Side-chain changes in a nanobody against a DUF1353 protein

The nanobody covers a surface of helices, loops and strands on a DUF1353 domain-containing protein from Pirellulaceae. Its CDR1 and CDR2 loops lie mainly against helices, while CDR3 reaches a patch rich in aromatic residues and bordered by acidic ones.

Target: MYRKRLYQLATLLVANISALGCTPDSLPPVPNTGIGQFEGTVVAQWSDNGREMILQQPISFVDSANKRWDAPAGSVVDGASIPSVFWSAIGGPFEGKYRNASVVHDVYCEEMTEPWENVHQMFYEACRSGGVAEAQSKIMYYAVYHFGPRWQMVSEADAPAIDQQAGVSVRRDRQGRHMARYQPVPPTVEEVEQIAEFVSDEAPTADQMRQMDREQLHRRPRRSDVTRSPAEYGQQGQPQQLERRTGRNLQRNMPQR

Starting nanobody: EVQLLESGGGEVQPGGSLRLSCAASGFTFHNHPLSWYRQAPGKQREWVSTIYILGHTQYAESVKGRFTISRDNAKNTLYLQMSSLRAEDTAVYYCAAHGQLDHFVPISSEENVKYWGQGTLVTVKP

Co-folded model of the target and the binder:
Amino acid sequence: MYRKRLYQLATLLVANISALGCTPDSLPPVPNTGIGQFEGTVVAQWSDNGREMILQQPISFVDSANKRWDAPAGSVVDGASIPSVFWSAIGGPFEGKYRNASVVHDVYCEEMTEPWENVHQMFYEACRSGGVAEAQSKIMYYAVYHFGPRWQMVSEADAPAIDQQAGVSVRRDRQGRHMARYQPVPPTVEEVEQIAEFVSDEAPTADQMRQMDREQLHRRPRRSDVTRSPAEYGQQGQPQQLERRTGRNLQRNMPQR
Amino acid sequence: EVQLLESGGGEVQPGGSLRLSCAASGFTFHNHPLSWYRQAPGKQREWVSTIYILGHTQYAESVKGRFTISRDNAKNTLYLQMSSLRAEDTAVYYCAAHGQLDHFVPISSEENVKYWGQGTLVTVKP
Repeated sequence: MYRKRLYQLATLLVANISALGCTPDSLPPVPNTGIGQFEGTVVAQWSDNGREMILQQPISFVDSANKRWDAPAGSVVDGASIPSVFWSAIGGPFEGKYRNASVVHDVYCEEMTEPWENVHQMFYEACRSGGVAEAQSKIMYYAVYHFGPRWQMVSEADAPAIDQQAGVSVRRDRQGRHMARYQPVPPTVEEVEQIAEFVSDEAPTADQMRQMDREQLHRRPRRSDVTRSPAEYGQQGQPQQLERRTGRNLQRNMPQR
Repeated sequence: EVQLLESGGGEVQPGGSLRLSCAASGFTFHNHPLSWYRQAPGKQREWVSTIYILGHTQYAESVKGRFTISRDNAKNTLYLQMSSLRAEDTAVYYCAAHGQLDHFVPISSEENVKYWGQGTLVTVKP
């Protein structure tokens, strides 16, 4: 009788040690779960102008490749990294399961210390790690990749002329580099619906989402008469409802220099 | 002209159910997040629930699990299915359509409401 209990105790001790989760420096690496992990929680205070939040304590995301994305205390977050039409579509960036991902993403979009492609890919993984459903995470990844801010380093000599271009600003990053920042034209509600249909119909990979640009999106057949309800998003869509009504004549060109 | 017309209010016993409807006209219904608010006698109006453009939902903690919001874009109609009703649910219920949301203003705030309905009274008998 006591042998079974010793067995169970030994089994529990091994399982508990393995389940504790550890820092990378002092214990064996935590098994990769295929998604990253957050460290800390969002604690923030509104700025005096009411347009920004100021982090009161740090929050970090460690991605599936063990890369660390740190949002330190004192970081300023304004939520401008996600086009506002997406908040109307699926809920605000600082509500629910998006909060942690949106904060870290917004900090890195302001700091511009990493390539914009990597920051938006981190956001996708961070949404999943925060418990956002796969389809919603894909919609939000498409949103930031195609409609979010982009940046690149520019020479000191070119910075003044570039800073005068419409929709572009140049500022210094923490390393003193001149960074040109650009944000594509925001999508319409109809384009957001097309993105949701694309994600739902095709379950695209990250690569497929990156490759599906705005013009290709417009060429996709629309689901006619999709009815919305909370339990039946896009109500029993009929594939035949994707007749040739998808041909919006509006061409939205996303300028990229 | 924009109109939001609520219906389905009335008296009900504790533990009962009601379904509220809100018929919309005069604007592009499917382009707006939609909400229910309620105002009990002598109290401030409070947020109850929101349904977003793509169908995601949120609920006030006091109604979570008991109320279900839905929308029918083909009929331009917002619904609130209420069950397990309690005396504290007695209020005038308002349909609302939001304008463009601001991420700094909680969805529960009335600041983003663009259109209001007239209200429908729900009374849960003591």

Residues are numbered sequentially along each chain, without an antibody scheme. All structures and outcomes here come from computation, and none has been measured. Each round alters the current lead, the best design so far, and is judged against it.

1. N31L, in CDR1, is expected to hurt. The binder's Asn31 rests against target Val189, and leucine might seem a natural partner for valine, but the variant cannot be placed reliably on the target. That leaves no contacts to explain the result. The starting design remains the current lead.

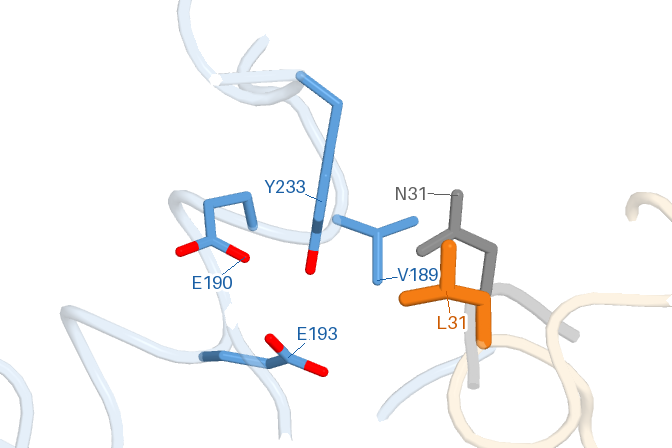
N31L is shown with the old side chain gray, the new one orange, and target residues including Val189 and Glu193 blue. The close-ups each come from a single predicted structure, whose polar contacts are dashed; the text goes by what most predictions agree on, which may be fewer bonds.

2. In CDR3, H103Y is computed to be strongly favorable. Histidine hydrogen-bonds to the backbone of target Asp78 and touches Gly79, Trp87 and Pro93. Tyrosine gives up Asp78 but adds target Val77, Phe94 and a hydrogen bond to Ser102, suggesting that its larger ring fills the pocket while its hydroxyl finds a polar partner. As the binder shifts, its Ile107 meets target Glu95 and its Gln58 loses a hydrogen bond there. This variant becomes the current lead.

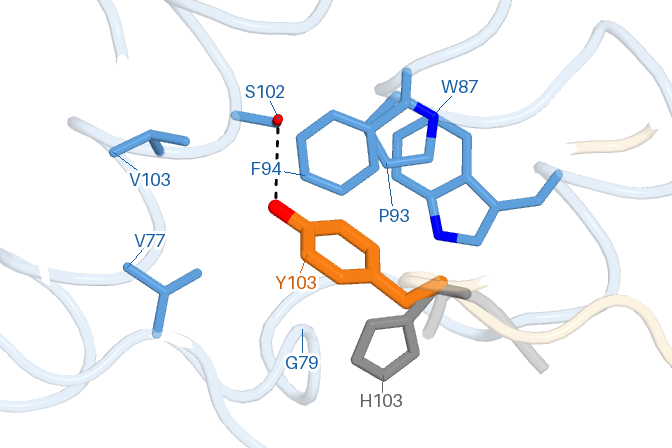
H103Y is shown among target Val77, Trp87, Pro93, Phe94 and Ser102.

3. The neighboring change F104V is expected to hurt and is not kept. The binder's Phe104 spreads across target Trp46, Arg51, Glu52, Met53, Val77, Asp78 and Phe94, whereas valine reaches only Trp46. The binder also moves, breaking the bond from its Tyr103 to target Ser102. Valine is hydrophobic but apparently too small for this patch.

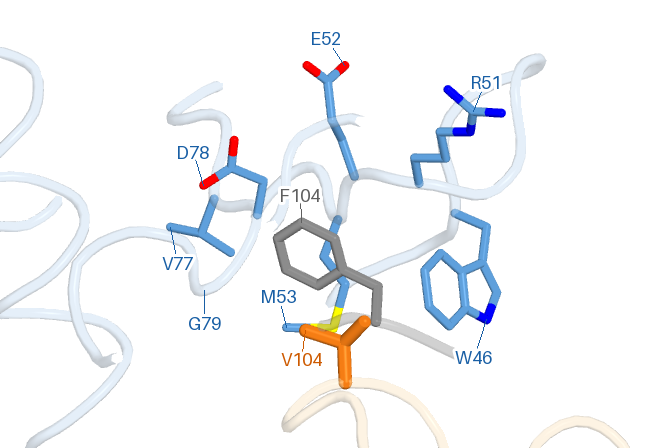
F104V is shown beside target Trp46, Arg51, Met53 and Asp78.

4. Together, I53L in CDR2 and Y103P in CDR3 are computed to be very unfavorable. The binder's Leu53 preserves isoleucine's backbone hydrogen bond with target Ser88. Pro103 retains target Trp87 and Pro93 but loses the rest of tyrosine's pocket, including Ser102. The emptied pocket is the likelier cause, although the two changes are not separated. Both are dropped.

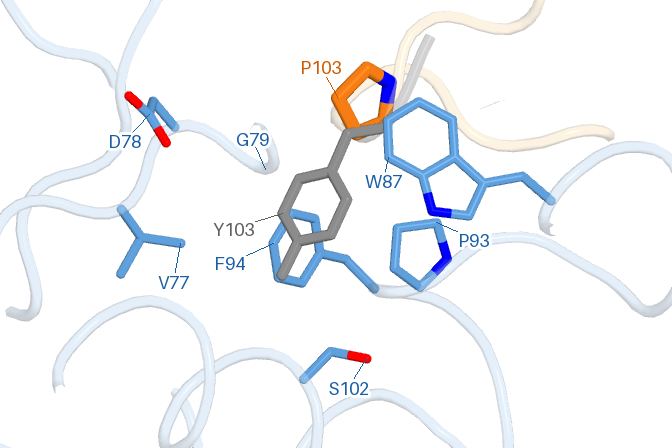
Y103P is shown with target Trp87, Pro93, Phe94 and Ser102.

5. L101N, in CDR3, is expected to hurt badly. The binder's Leu101 lies against target Ser88, and with asparagine no dependable arrangement of the complex emerges. The two side chains are similar in size, so leucine's nonpolar surface may be what matters. The current lead stands.

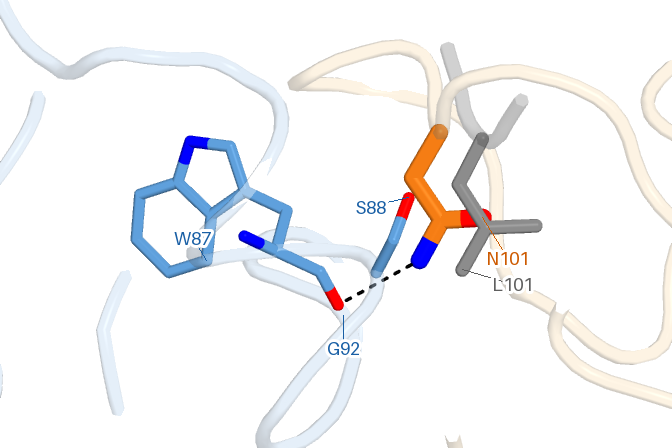
L101N is shown near target Trp87, Ser88 and Gly92.

6. Pairing L101Q with P106N in CDR3 is computed to be highly unfavorable. Leucine's contact with target Ser88 gives way to a glutamine that only grazes Ser84 and Trp87, and the binder's Tyr103 slips off target Val77 and Trp87. Binder position 106 skims target Glu95 either way, so suspicion falls mainly on the loss of leucine. Neither change is retained.

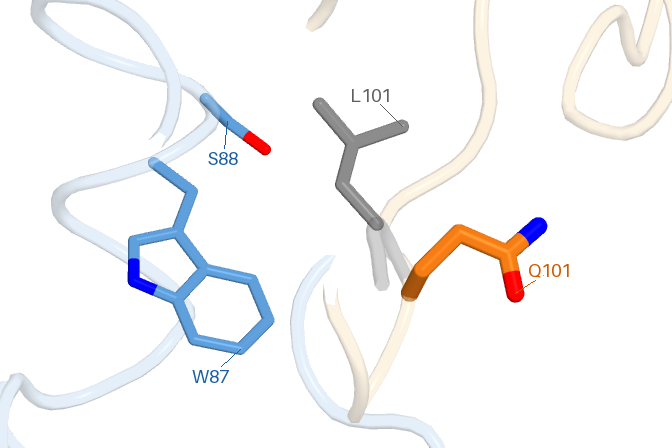
L101Q is shown next to target Trp87 and Ser88.

7. Y52A and L54P, both in CDR2, are expected to hurt greatly and are discarded. The binder's Tyr52 covers target residues Ser88 through Gly91, while Leu54 touches Ile90, Val192 and Ala196 and forms a backbone hydrogen bond with Ala89. The variant's placement is uncertain. Alanine removes a ring and proline lacks a backbone NH, so either could undermine this loop's fit.

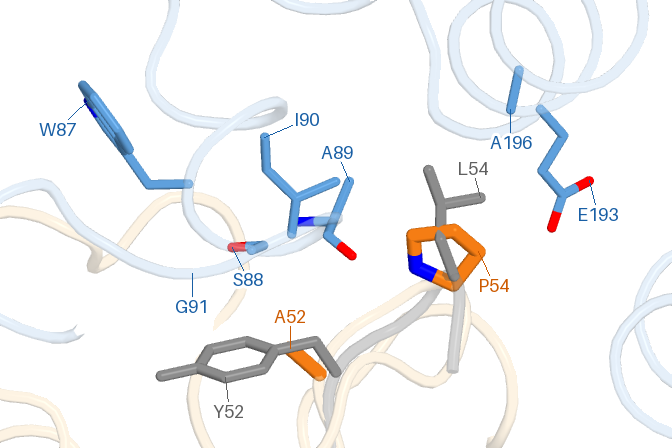
Y52A and L54P are overlaid on the earlier design's pose, near target Ser88, Ala89, Ile90 and Ala196.

8. The CDR2 changes H56N and Q58E are computed to be favorable. The binder's Asn56 stays on target Ile90 but loses histidine's hydrogen bond to Gln136. Glu58 gives up a bond to the backbone of target Glu95 and puts a like charge beside it. These local contacts do not explain the gain, though new packing elsewhere may contribute: binder Ile53 on target Ala89, and binder Pro106 on target Phe94. Both changes enter the current lead.

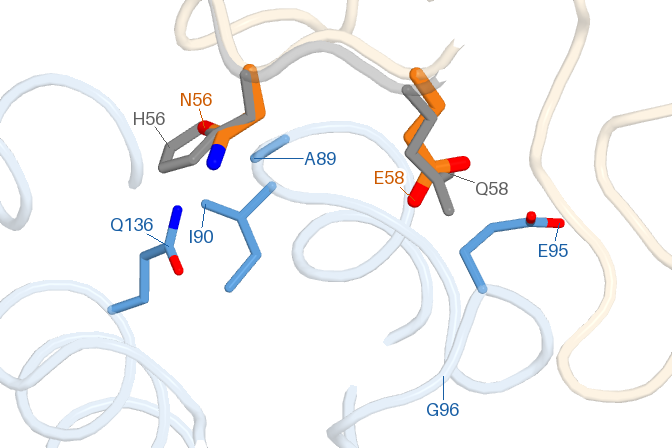
H56N and Q58E are shown with target Ile90, Glu95 and Gln136.

9. Combining Y52N in CDR2 with L101T in CDR3 is expected to hurt severely. The binder's Tyr52 and Leu101 both lean on target Ser88, and with smaller, polar replacements the model finds no trustworthy pose. Lost packing is a plausible reason, but the blame cannot be divided. The current lead is unchanged.

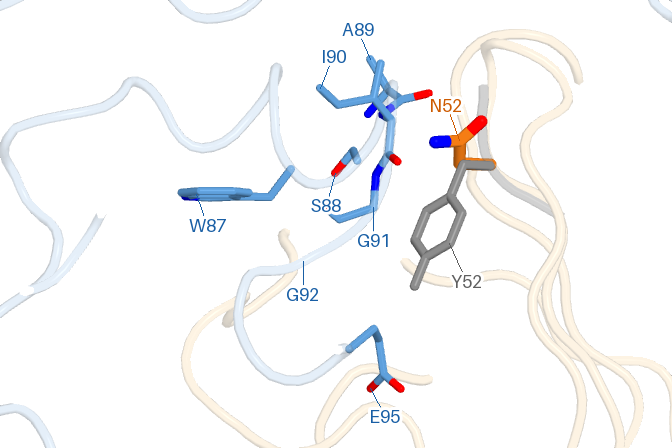
Y52N is overlaid on the earlier design's pose, beside target Ser88, Ile90 and Gly91.

10. N31L with Y103P is computed to be very unfavorable, and the pair is set aside. The binder's Leu31 touches target Val189 just as asparagine does. Pro103 sits by target Trp87, Pro93 and Phe94 but no longer reaches Val77, Gly79 or Ser102. As in round 4, proline seems too short for the pocket, and it may also distort CDR3.

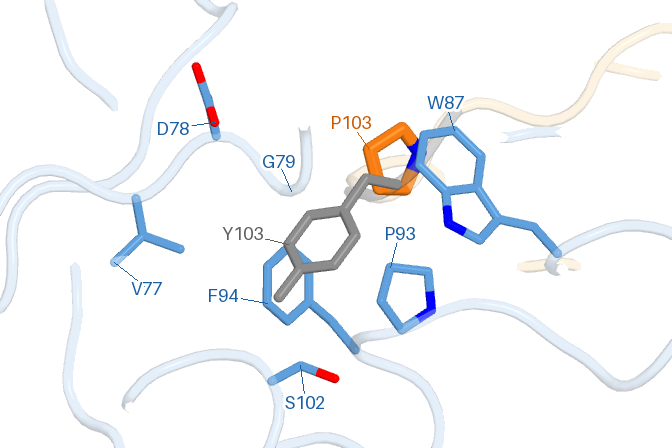
Y103P is shown amid target Val77, Gly79, Trp87 and Pro93.

11. I53L plus F104E is expected to hurt a great deal. The binder's Leu53 keeps isoleucine's contacts and adds a backbone bond with target Ala89. Glu104, however, merely brushes target Trp46, abandoning Met53, Val77, Asp78 and Phe94. A carboxylate probably suits this hydrophobic, acid-edged patch poorly, though it is not tested alone. Neither change goes forward.

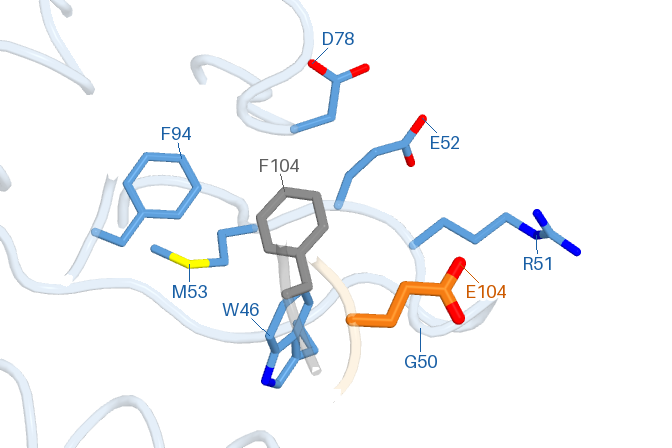
F104E is shown with target Trp46, Glu52, Asp78 and Phe94.

12. In CDR3, F104W with E111W is computed to be unfavorable. The binder's Trp104 keeps most of phenylalanine's partners and hydrogen-bonds to the backbone of target Val77, but loses Asp78 as the pose moves. Binder position 111 has no consistent contact before or after. The bulkier ring may fit less well, or Trp111 may act indirectly. The current lead stays.

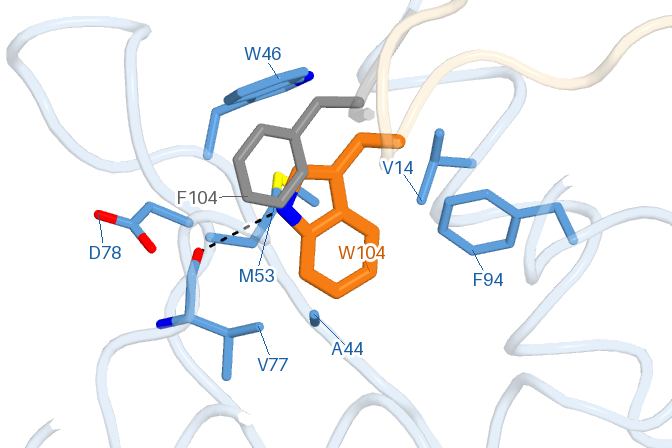
F104W is shown against target Trp46, Met53, Val77 and Phe94.

13. N56P in CDR2 and P106Y in CDR3 are expected to help. The binder's Pro56 keeps asparagine's contact with target Ile90, while Tyr106 rests on target Glu95 where proline touched Phe94. The binder resettles and gains hydrogen bonds from His30 to target Glu193, and through the backbone from Ile53 to target Ala89 and Leu101 to target Ser88. The benefit may come from this overall seating, and both changes are carried forward.

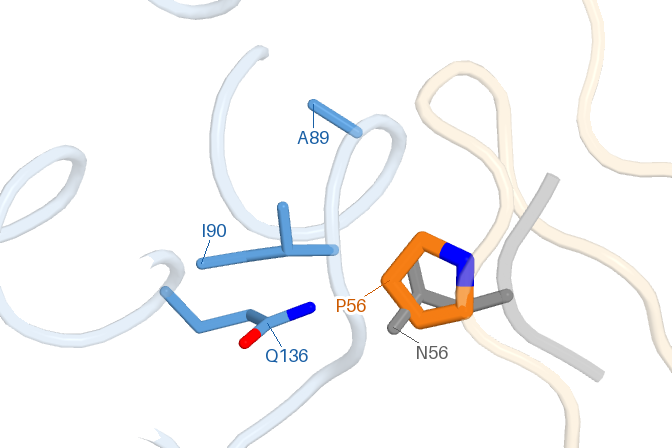
N56P is shown near target Ala89, Ile90 and Gln136.

14. G99L and L101I, in CDR3, are computed to be unfavorable and are not adopted. The binder's Leu99, like glycine, hardly reaches target Ser88, and Ile101 reproduces leucine's contacts with target Trp87 and Ser88. Farther away, binder His30 loses its bond to target Glu193, while Phe104 regains target Val77. The contacts offer no clear explanation.

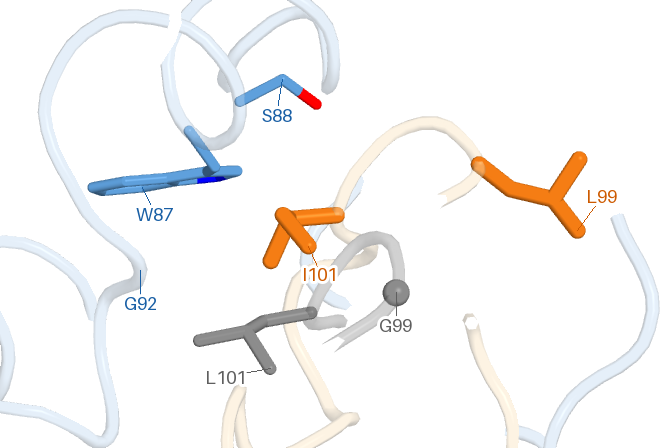
G99L and L101I are shown beside target Trp87, Ser88 and Gly92.

The best design overall comes from round 13. It carries H56P, Q58E, H103Y and P106Y relative to the start, and its confidently modelled interface is computed to be far more favorable.

Final nanobody: EVQLLESGGGEVQPGGSLRLSCAASGFTFHNHPLSWYRQAPGKQREWVSTIYILGPTEYAESVKGRFTISRDNAKNTLYLQMSSLRAEDTAVYYCAAHGQLDYFVYISSEENVKYWGQGTLVTVKP

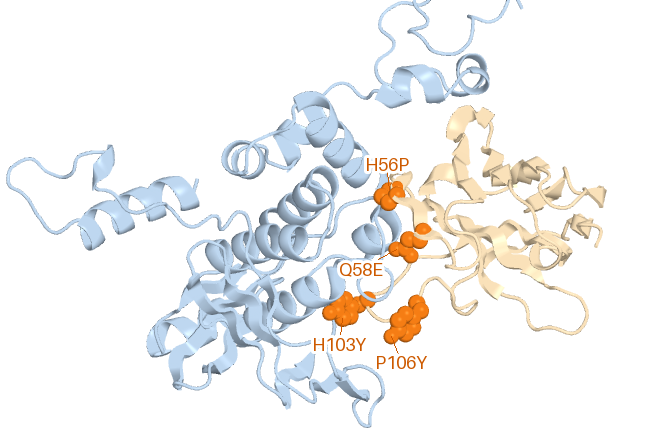
The final complex is shown with the target pale blue, the binder pale orange, and side chains that differ from the start as orange spheres.

Against this target, the predictions favor two aromatic anchors in the binder's CDR3: a tyrosine at 103 that reaches past target Trp87 and Pro93 to Ser102, and a phenylalanine at 104 against target Trp46, Met53 and Phe94. They also favor leucine at 101, and a CDR2 whose Tyr52, Ile53 and Leu54 cover target Ser88 to Ile90 with packing and backbone hydrogen bonds. Binder positions 56, 58 and 106 appear more adaptable, although Pro56, Glu58 and Tyr106 are supported only by paired changes.

The predictions argue against leucine at binder position 31, asparagine at 101 and valine at 104. On the weaker evidence of paired changes, they also discourage other polar residues at 101, proline at 54 or 103, small residues at 52, a negative charge or extra bulk at 104, and Leu99 together with Ile101.